# Designing a minibinder for a hemerythrin-like protein

The target is a hemerythrin-like domain-containing protein from Alcaligenaceae.

Target sequence: MNKAEIPLAQRDALTLMLDGHCAVKKLFKDFGKTADPEIREAIAHEACMTLTVLAQIEEELFYPFLRAQNPAAFGRLLDKAVVEHGVARNLIAQIQGMTSDDPLFHARVSVLGEYIGHHIEEEEGELFPKLVVLNVDLRDIAKKLQQRKEEIATVAHLA

Starting binder: SSEAEILANLLASMEWNSEYIPKGYTREQLERLLRSAKRLARIDKENKEKYSEIIKRIEEFIRSA

A model of the two together, with the target as the first chain:
């Protein structure tokens, strides 16, 4: 999805999500390219944190807003996305309970990356275009999403 | 170099998630990353300037953590 071609009503919200998706995809791609254990651990940690933040703002704010706008248009897609977040959250918890010298570390991070890649493809290929086609106004929720992301980052810093 | 690009992408992601302080990293994690960046800088001398910027950014994160 080309960010410059997104209408103003959806641009800020979808740009925030697309930037997060792009960052996560790059992290998993780079995880597969490096043999350095410290860089692998840092990449896996960053990817897990980013996914946790994205899933949290989507489930708290974005998905309830979209469902309320048009339950018939979005309900099934959003239900599937929430279940997929649950699977991802389980893998994230397993990875964060490991050290990089665990024999399954690389495999679990790789499986998470493949799973998230399919999830991202479904959002960018179906949910996001549908928001544009149905002309859902996302300008107000975009501000709430950004504010919430910053709040979560602040609490994680204090923890 | 592939490793230099990987480190640059990691740092860009950390900045996207926070203003200037990496969230959820311990000082020890950042110091291990710094040691790896310095080791790679010695091996890949053709990217010396790129690694110099990467090392500077990690050191800034450590001072802020």
């Amino acid at each position: 999805m080309n960010k410059a071609e997104i209408p103003l009503a959806q641009r800020d919200a979808l740009t925030l999500m697309l930037d997060g998706h792009c960052a996560v995809k790059k992290l998993f791609k780079d995880f597969g390219k490096t043999a350095d254990p410290e860089i692998r651990e840092a990449i896996a940690h960053e990817a897990c944190m980013t996914l946790t933040v994205l899933a949290q703002i989507e489930e708290e704010l974005f998905y309830p807003f979209l469902r309320a706008q048009n339950p018939a248009a979005f309900g099934r897609l959003l239900d599937k996305a929430v279940v997929e977040h649950g699977v991802a959250r389980n893998l994230i918890a397993q990875i964060q309970g490991m050290t990089s010298d665990d024999p399954l570390f690389h495999a679990r991070v790789s499986v998470l990356g493949e799973y998230i890649g399919h999830h991202i493809e479904e959002e960018e290929g179906e949910l996001f275009p549908k928001l544009v086609v149905l002309n859902v106004d996302l300008r107000d929720i975009a501000k709430k999403l950004q504010q919430r992301k910053e709040e979560i980052a602040t609490v994680a810093h204090l923890a | 170099s592939s490793e230099a690009e990987i480190l640059a992408n990691l740092l860009a992601s950390m900045e996207w998630n926070s203003e200037y302080i990496p969230k959820g990293y311990t000082r020890e994690q950042l110091e291990r990353l710094l040691r790896s960046a310095k080791r790679l800088a010695r091996i890949d001398k053709e990217n010396k300037e790129k690694y110099s910027e990467i090392i500077k950014r990690i050191e800034e994160f450590i001072r802020s953590a």

All structures and binding changes here come from a computer model's assessment of predicted interfaces, not from measurements.

## M14R

The starting binder is the first template, the design to beat. Its Met14, in helix 1, hydrogen-bonds through the backbone to the target's Glu46. What does arginine do here?

The mutation is predicted to impair binding severely, and no reliable bound structure emerges. Arginine keeps the same backbone, so the trouble may be fitting a charged side chain into methionine's place.

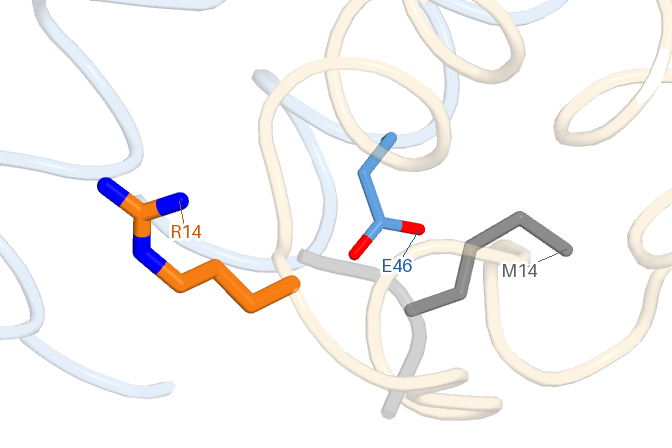
M14R overlaid on the template's pose near Glu46, with the old side chain gray, the new one orange and target residues blue. Throughout, dashed lines are the polar contacts of just the one model drawn; the text goes by what most predictions agree on, which may be fewer bonds.

## I21G

Ile21, in the binder's loop, only grazes the target's His157. What happens without its side chain?

Binding is predicted to improve, and I21G enters the template. Gly21 makes no lasting target contact, but the binder's Glu3 gains a hydrogen bond to the backbone of the target's Ala35. A more flexible loop may let the binder settle better.

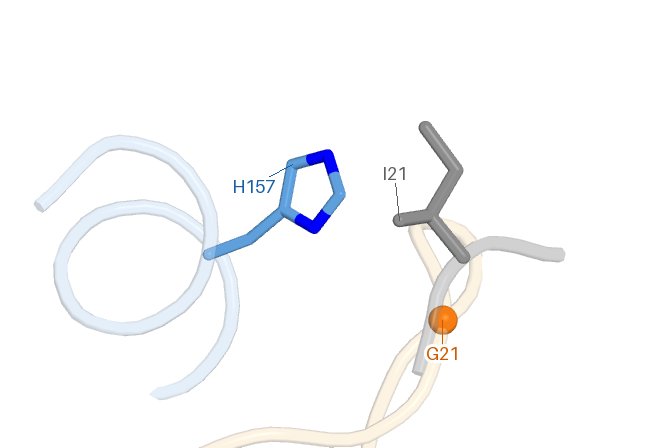
I21G beside the target's His157.

## L40P

Leu40, in the binder's helix 2, brushes the target's Asp36 and Ile39. How does proline compare?

It is predicted to impair binding. Pro40 has no stable target contact, and the binder's Leu33 leaves the target's Ile39. The binder's Glu3 and Ser36 now touch Ile39, but Glu3 loses its Thr34 packing and Ala35 bond. Proline probably distorts the helix and removes useful leucine packing.

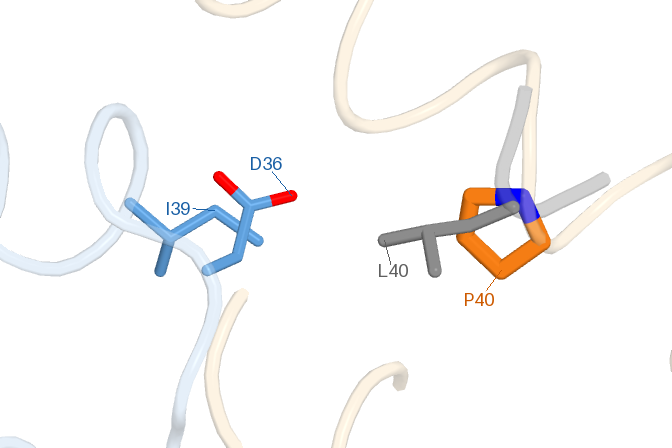
L40P with the target's Asp36 and Ile39.

## L40D

Suppose the same Leu40, at the edge of Asp36 and Ile39, becomes aspartate. What follows?

The model predicts greatly impaired binding and cannot place the binder with confidence. Repulsion from the target's Asp36 could contribute, as could the loss of a hydrophobic side chain.

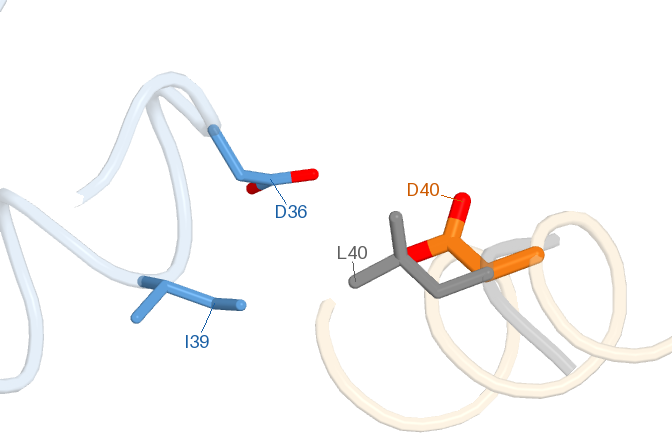
L40D overlaid on the template's pose, with the target's Asp36 and Ile39.

## E3L/I6L

In the binder's helix 1, Glu3 hydrogen-bonds to the target's Thr34 and the Ala35 backbone, while Ile6 rests against Asp30, Lys33 and Thr34. How does leucine fare at both positions?

The pair is predicted to impair binding sharply, leaving no dependable pose. A leucine side chain cannot make glutamate's hydrogen bonds, and it branches differently from isoleucine. Either mutation could be responsible.

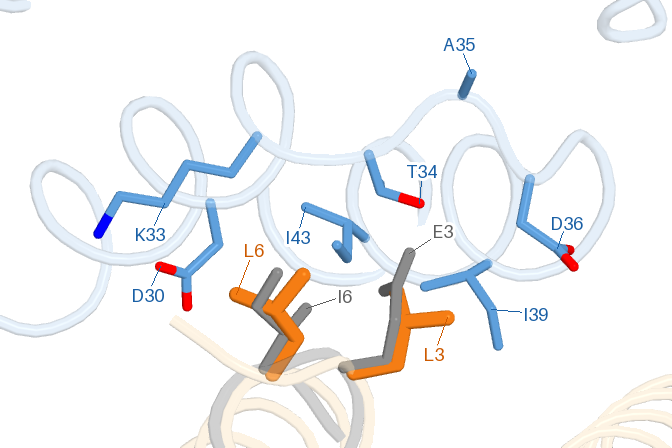
E3L/I6L with target residues including Asp30, Lys33, Thr34 and Ala35.

## E5D/Y20H

The binder's Glu5, in helix 1, has no regular target contact, and Tyr20, in the loop, skims the target's Thr154 and His157. What comes of swapping them for aspartate and histidine?

Together they are predicted to improve binding, and both join the template. Neither new residue holds a steady target contact, though the binder's Tyr25 now packs against the target's Met49. The effect seems indirect, and neither mutation can be credited alone.

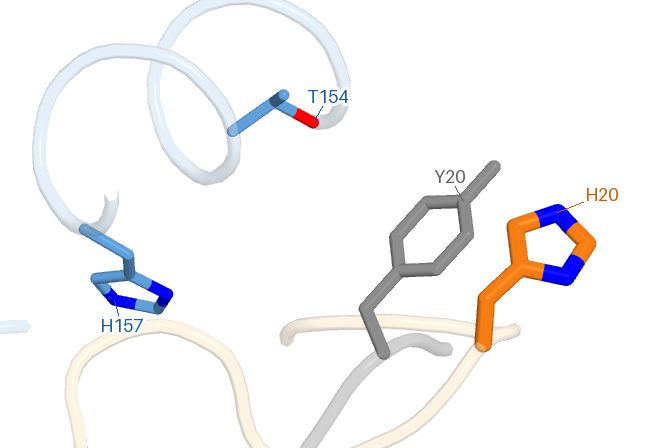
The Y20H mutation with the target's Thr154 and His157.

## L40R

The binder's Leu40 still sits lightly against the target's Asp36 and Ile39. What is the effect of arginine?

This step is predicted to impair binding greatly. Arg40 does form a salt bridge with Asp36, and the binder's Arg39 gains one with the target's Glu38. However, the binder's Arg32 loses its own bridge to Glu38, and Glu3 loses its Ala35 bond. With proline and both charges faring poorly, leucine may matter for supporting the binder's fold.

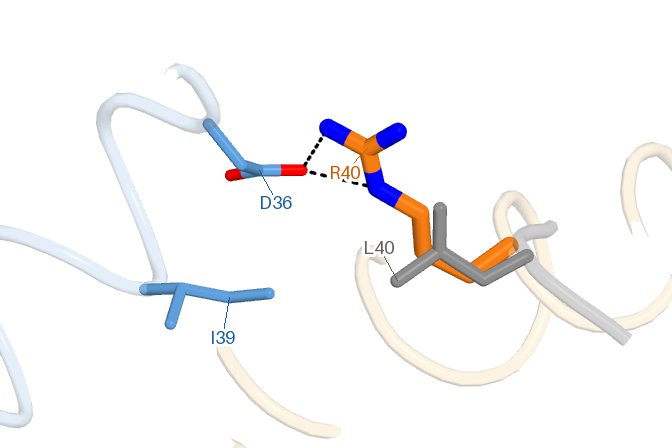
L40R with the target's Asp36 and Ile39.

## S13H/N17H

In the binder's helix 1, Ser13 touches the target's Leu27 and hydrogen-bonds to Glu46, while Asn17 bonds to Glu46 and Thr50. What if both become histidine?

A large impairment of binding is predicted. His17 keeps asparagine's bonds, and His13 reaches the target's Ala23 but no longer hydrogen-bonds to Glu46. The binder's Met14 also loses its Glu46 bond, and Trp16 leaves the target's Asp19 and Gly20. The rings may crowd this stretch, though the step cannot separate their effects.

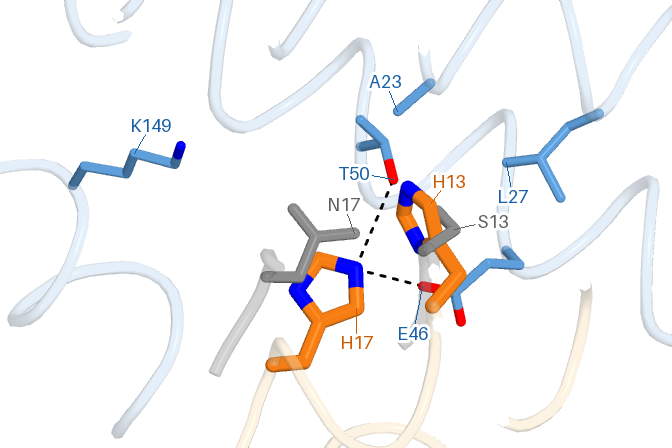
S13H/N17H with the target's Ala23, Leu27, Glu46, Thr50 and Lys149.

## N17Q

The binder's Asn17 hydrogen-bonds to the target's Glu46 and Thr50. What does lengthening it to glutamine do?

Predicted binding improves, so the template takes on N17Q. Gln17 gives up Glu46, but both bonds to and packs against Thr50, and its backbone bonds to the target's Lys149. The binder's Ser18 gains a hydrogen bond to the target's Glu150. The longer amide appears to position this end of the helix better.

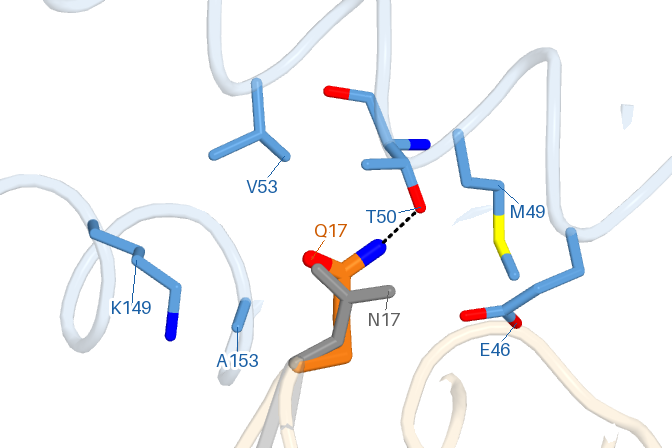
N17Q with target residues including Glu46, Thr50 and Lys149.

## S18K

Ser18, in the binder's loop, now hydrogen-bonds to the target's Glu150. How does lysine perform there?

Lysine is predicted to impair binding substantially. Despite its opposite charge, it forms no persistent contact with Glu150, and the backbones of the binder's Trp16 and Gln17 lose their bonds to the target's Lys149. Serine's short hydroxyl probably holds a geometry that a long, mobile chain cannot.

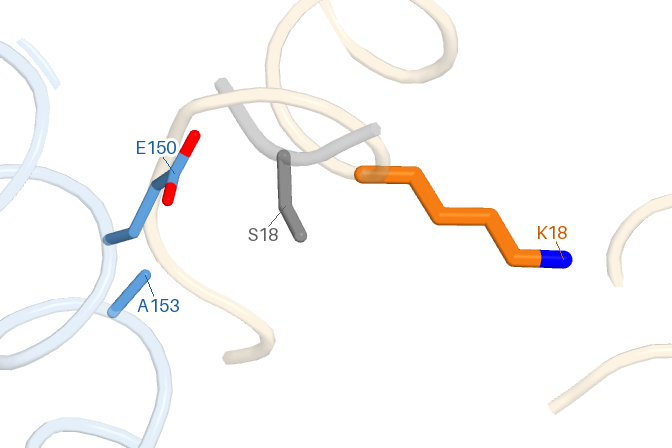
S18K with the target's Glu150 and Ala153.

## Y25L

Tyr25, in the binder's loop, lies against the target's His45 and Met49 and hydrogen-bonds to Glu46. What does leucine make of this site?

Binding is predicted to be badly impaired. Leu25 touches only the target's Ala42. The binder's Pro22 picks up packing on Met49, Val53 and Ala153, but Trp16 loses its hold on the target's Leu16 and its bond to Lys149. The site seems to need tyrosine's broad ring, its hydroxyl or both.

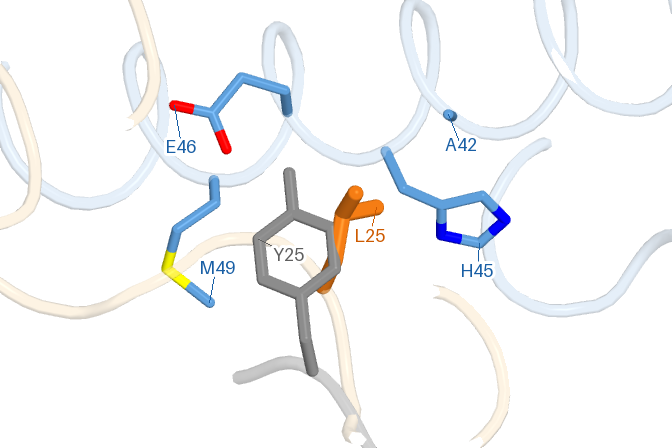
Y25L with the target's Ala42, His45, Glu46 and Met49.

## P22F/K23Q

In the binder's loop, Pro22 has no consistent target contact, while Lys23 packs against the target's Ala153 and Thr154. Where do phenylalanine and glutamine lead?

They are predicted to impair binding heavily. Phe22 finds no steady partner, and Gln23 trades the packing for a backbone-to-backbone bond with Ala153. The binder shifts, taking its Glu3 away from the target's Thr34 and Ala35 and toward the like-charged Asp36. A reshaped loop may be moving the whole helix.

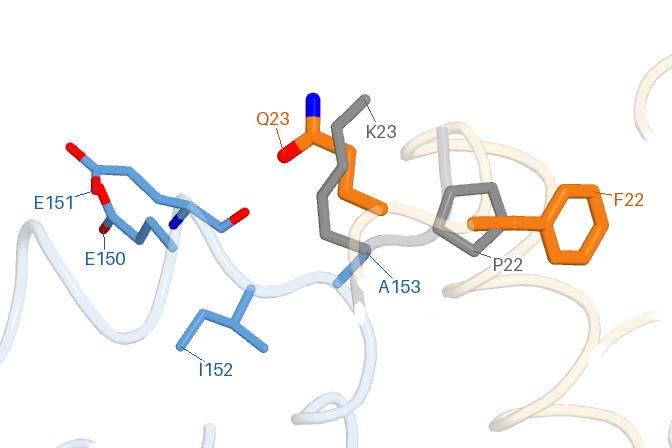
P22F/K23Q, with the old binder overlaid on the new pose, near the target's Glu150 to Ala153.

## L7F/L10K

In the binder's helix 1, Leu7 packs against the target's Ile39, and Leu10 against Ala42, Ile43 and Glu46. What results from phenylalanine at 7 and lysine at 10?

The prediction is severely impaired binding, with no trustworthy bound arrangement. This patch is largely hydrophobic, so burying lysine could be costly, and phenylalanine could be too large. Their shares are unknown.

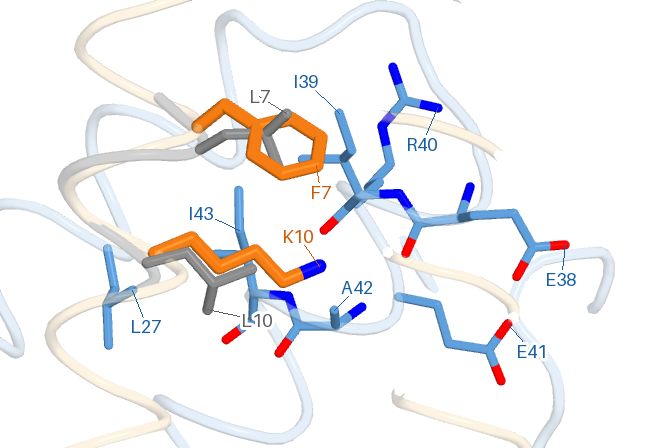
L7F/L10K overlaid on the template's pose, with target residues including Ile39, Ala42 and Ile43.

## P22F

The binder's Pro22 makes no steady contact with the target. What does phenylalanine do by itself?

It is predicted to impair binding, though less than with K23Q, which suggests Lys23 contributes too. Phe22 stays unengaged, and the pose shifts again: the binder's Glu3 loses its Thr34 packing and Ala35 bond, and Ile6 leaves the target's Lys33. Proline probably helps by shaping the loop.

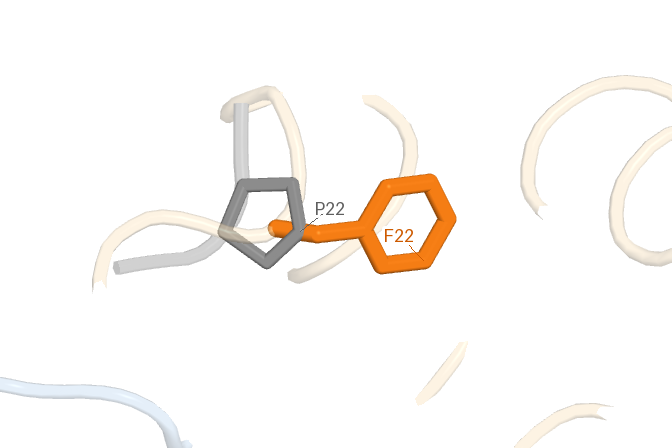
P22F, with the old binder overlaid on the new pose and no target residue near enough to show.

## S13H

The binder's Ser13 nestles against the target's Leu27 and hydrogen-bonds to Glu46. How does histidine fare as a single mutation?

Here it is predicted to impair binding. His13 keeps those contacts and adds the target's Ala23 and Thr50, but the binder's Trp16 loses its packing on Leu16 and Gly20 and its bond to Lys149. Both variants containing His13 disturb Trp16, suggesting that bulk here displaces a more valuable neighbor.

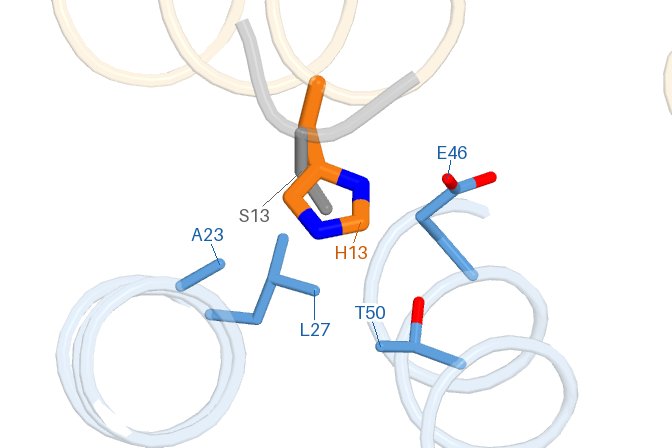
S13H with the target's Ala23, Leu27, Glu46 and Thr50.

## Q17M

The binder's Gln17 packs against and hydrogen-bonds to the target's Thr50, and its backbone bonds to Lys149. What changes with methionine?

Methionine is predicted to impair binding drastically, and the model finds no convincing pose. It has similar length but lacks the amide, so the hydrogen bond to Thr50 is a likely loss.

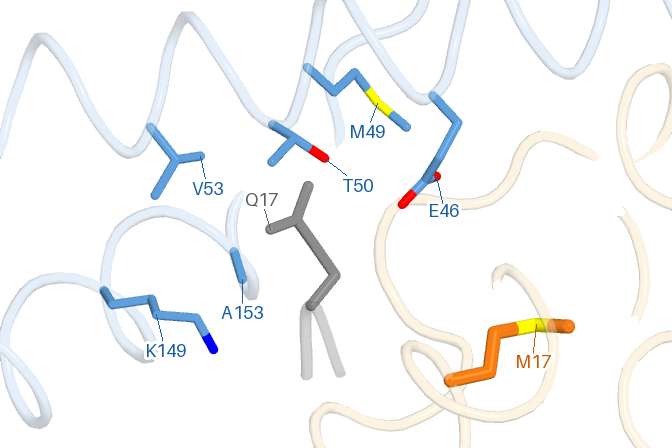
Q17M overlaid on the template's pose, with target residues including Thr50 and Lys149.

## H20N

His20, in the binder's loop, makes glancing contact with the target's Glu150. What difference does asparagine make?

Predicted binding is essentially unchanged, and the template keeps histidine. Asn20 gains a hydrogen bond to Glu150, but at the interface's edge this may merely replace bonds to water.

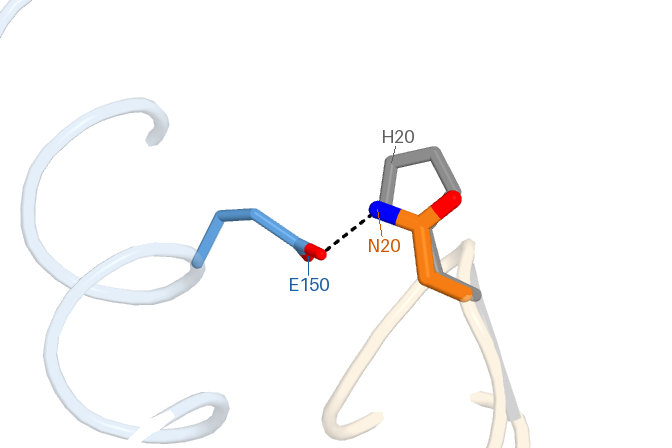
H20N with the target's Glu150.

## What this target wants from a binder

The best design carries E5D/N17Q/Y20H/I21G and is predicted to bind far better than the start.

Final binder: SSEADILANLLASMEWQSEHGPKGYTREQLERLLRSAKRLARIDKENKEKYSEIIKRIEEFIRSA

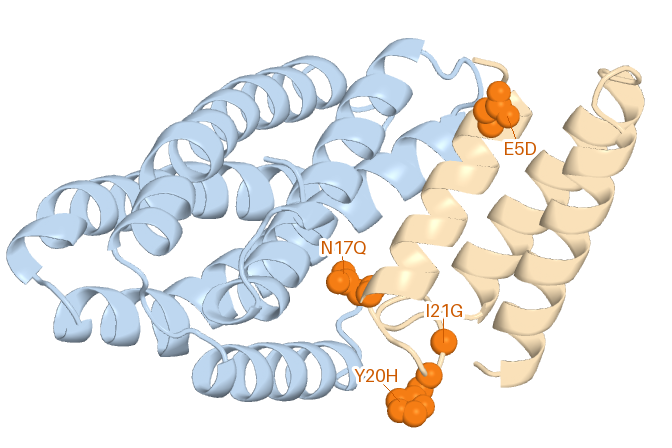
The final complex, with the target pale blue, the binder pale orange and the changed side chains as orange spheres.

The predictions favor a first helix that matches the target's alternating polar and hydrophobic patches. The binder's Glu3 hydrogen-bonds at the target's Thr34 and Ala35, with Ile6 packed alongside, while Leu7 and Leu10 cover Ile39, Ala42 and Ile43. Binder position 13 suits a small polar residue facing the target's Glu46, leaving Trp16 settled against Leu16, Asp19, Gly20 and Lys149. Methionine is preferred to arginine at 14, and glutamine is the best residue tried at 17, opposite the target's Thr50.

In the binder's loop, the predictions favor Ser18 bonding to the target's Glu150, Lys23 packing on Ala153 and Thr154, and Tyr25 spanning His45, Glu46 and Met49. Gly21 and Pro22 seem to help through shape, while position 20 accepts histidine or asparagine. On helix 2, Arg32 and Arg39 pair with the target's Glu38 and Asp36.

The predictions weigh against bulk at binder position 13, a nonpolar side chain at 17, and proline or charge at 40. They also disfavor lengthening a side chain just to reach an opposite charge, since a new contact can cost better ones elsewhere.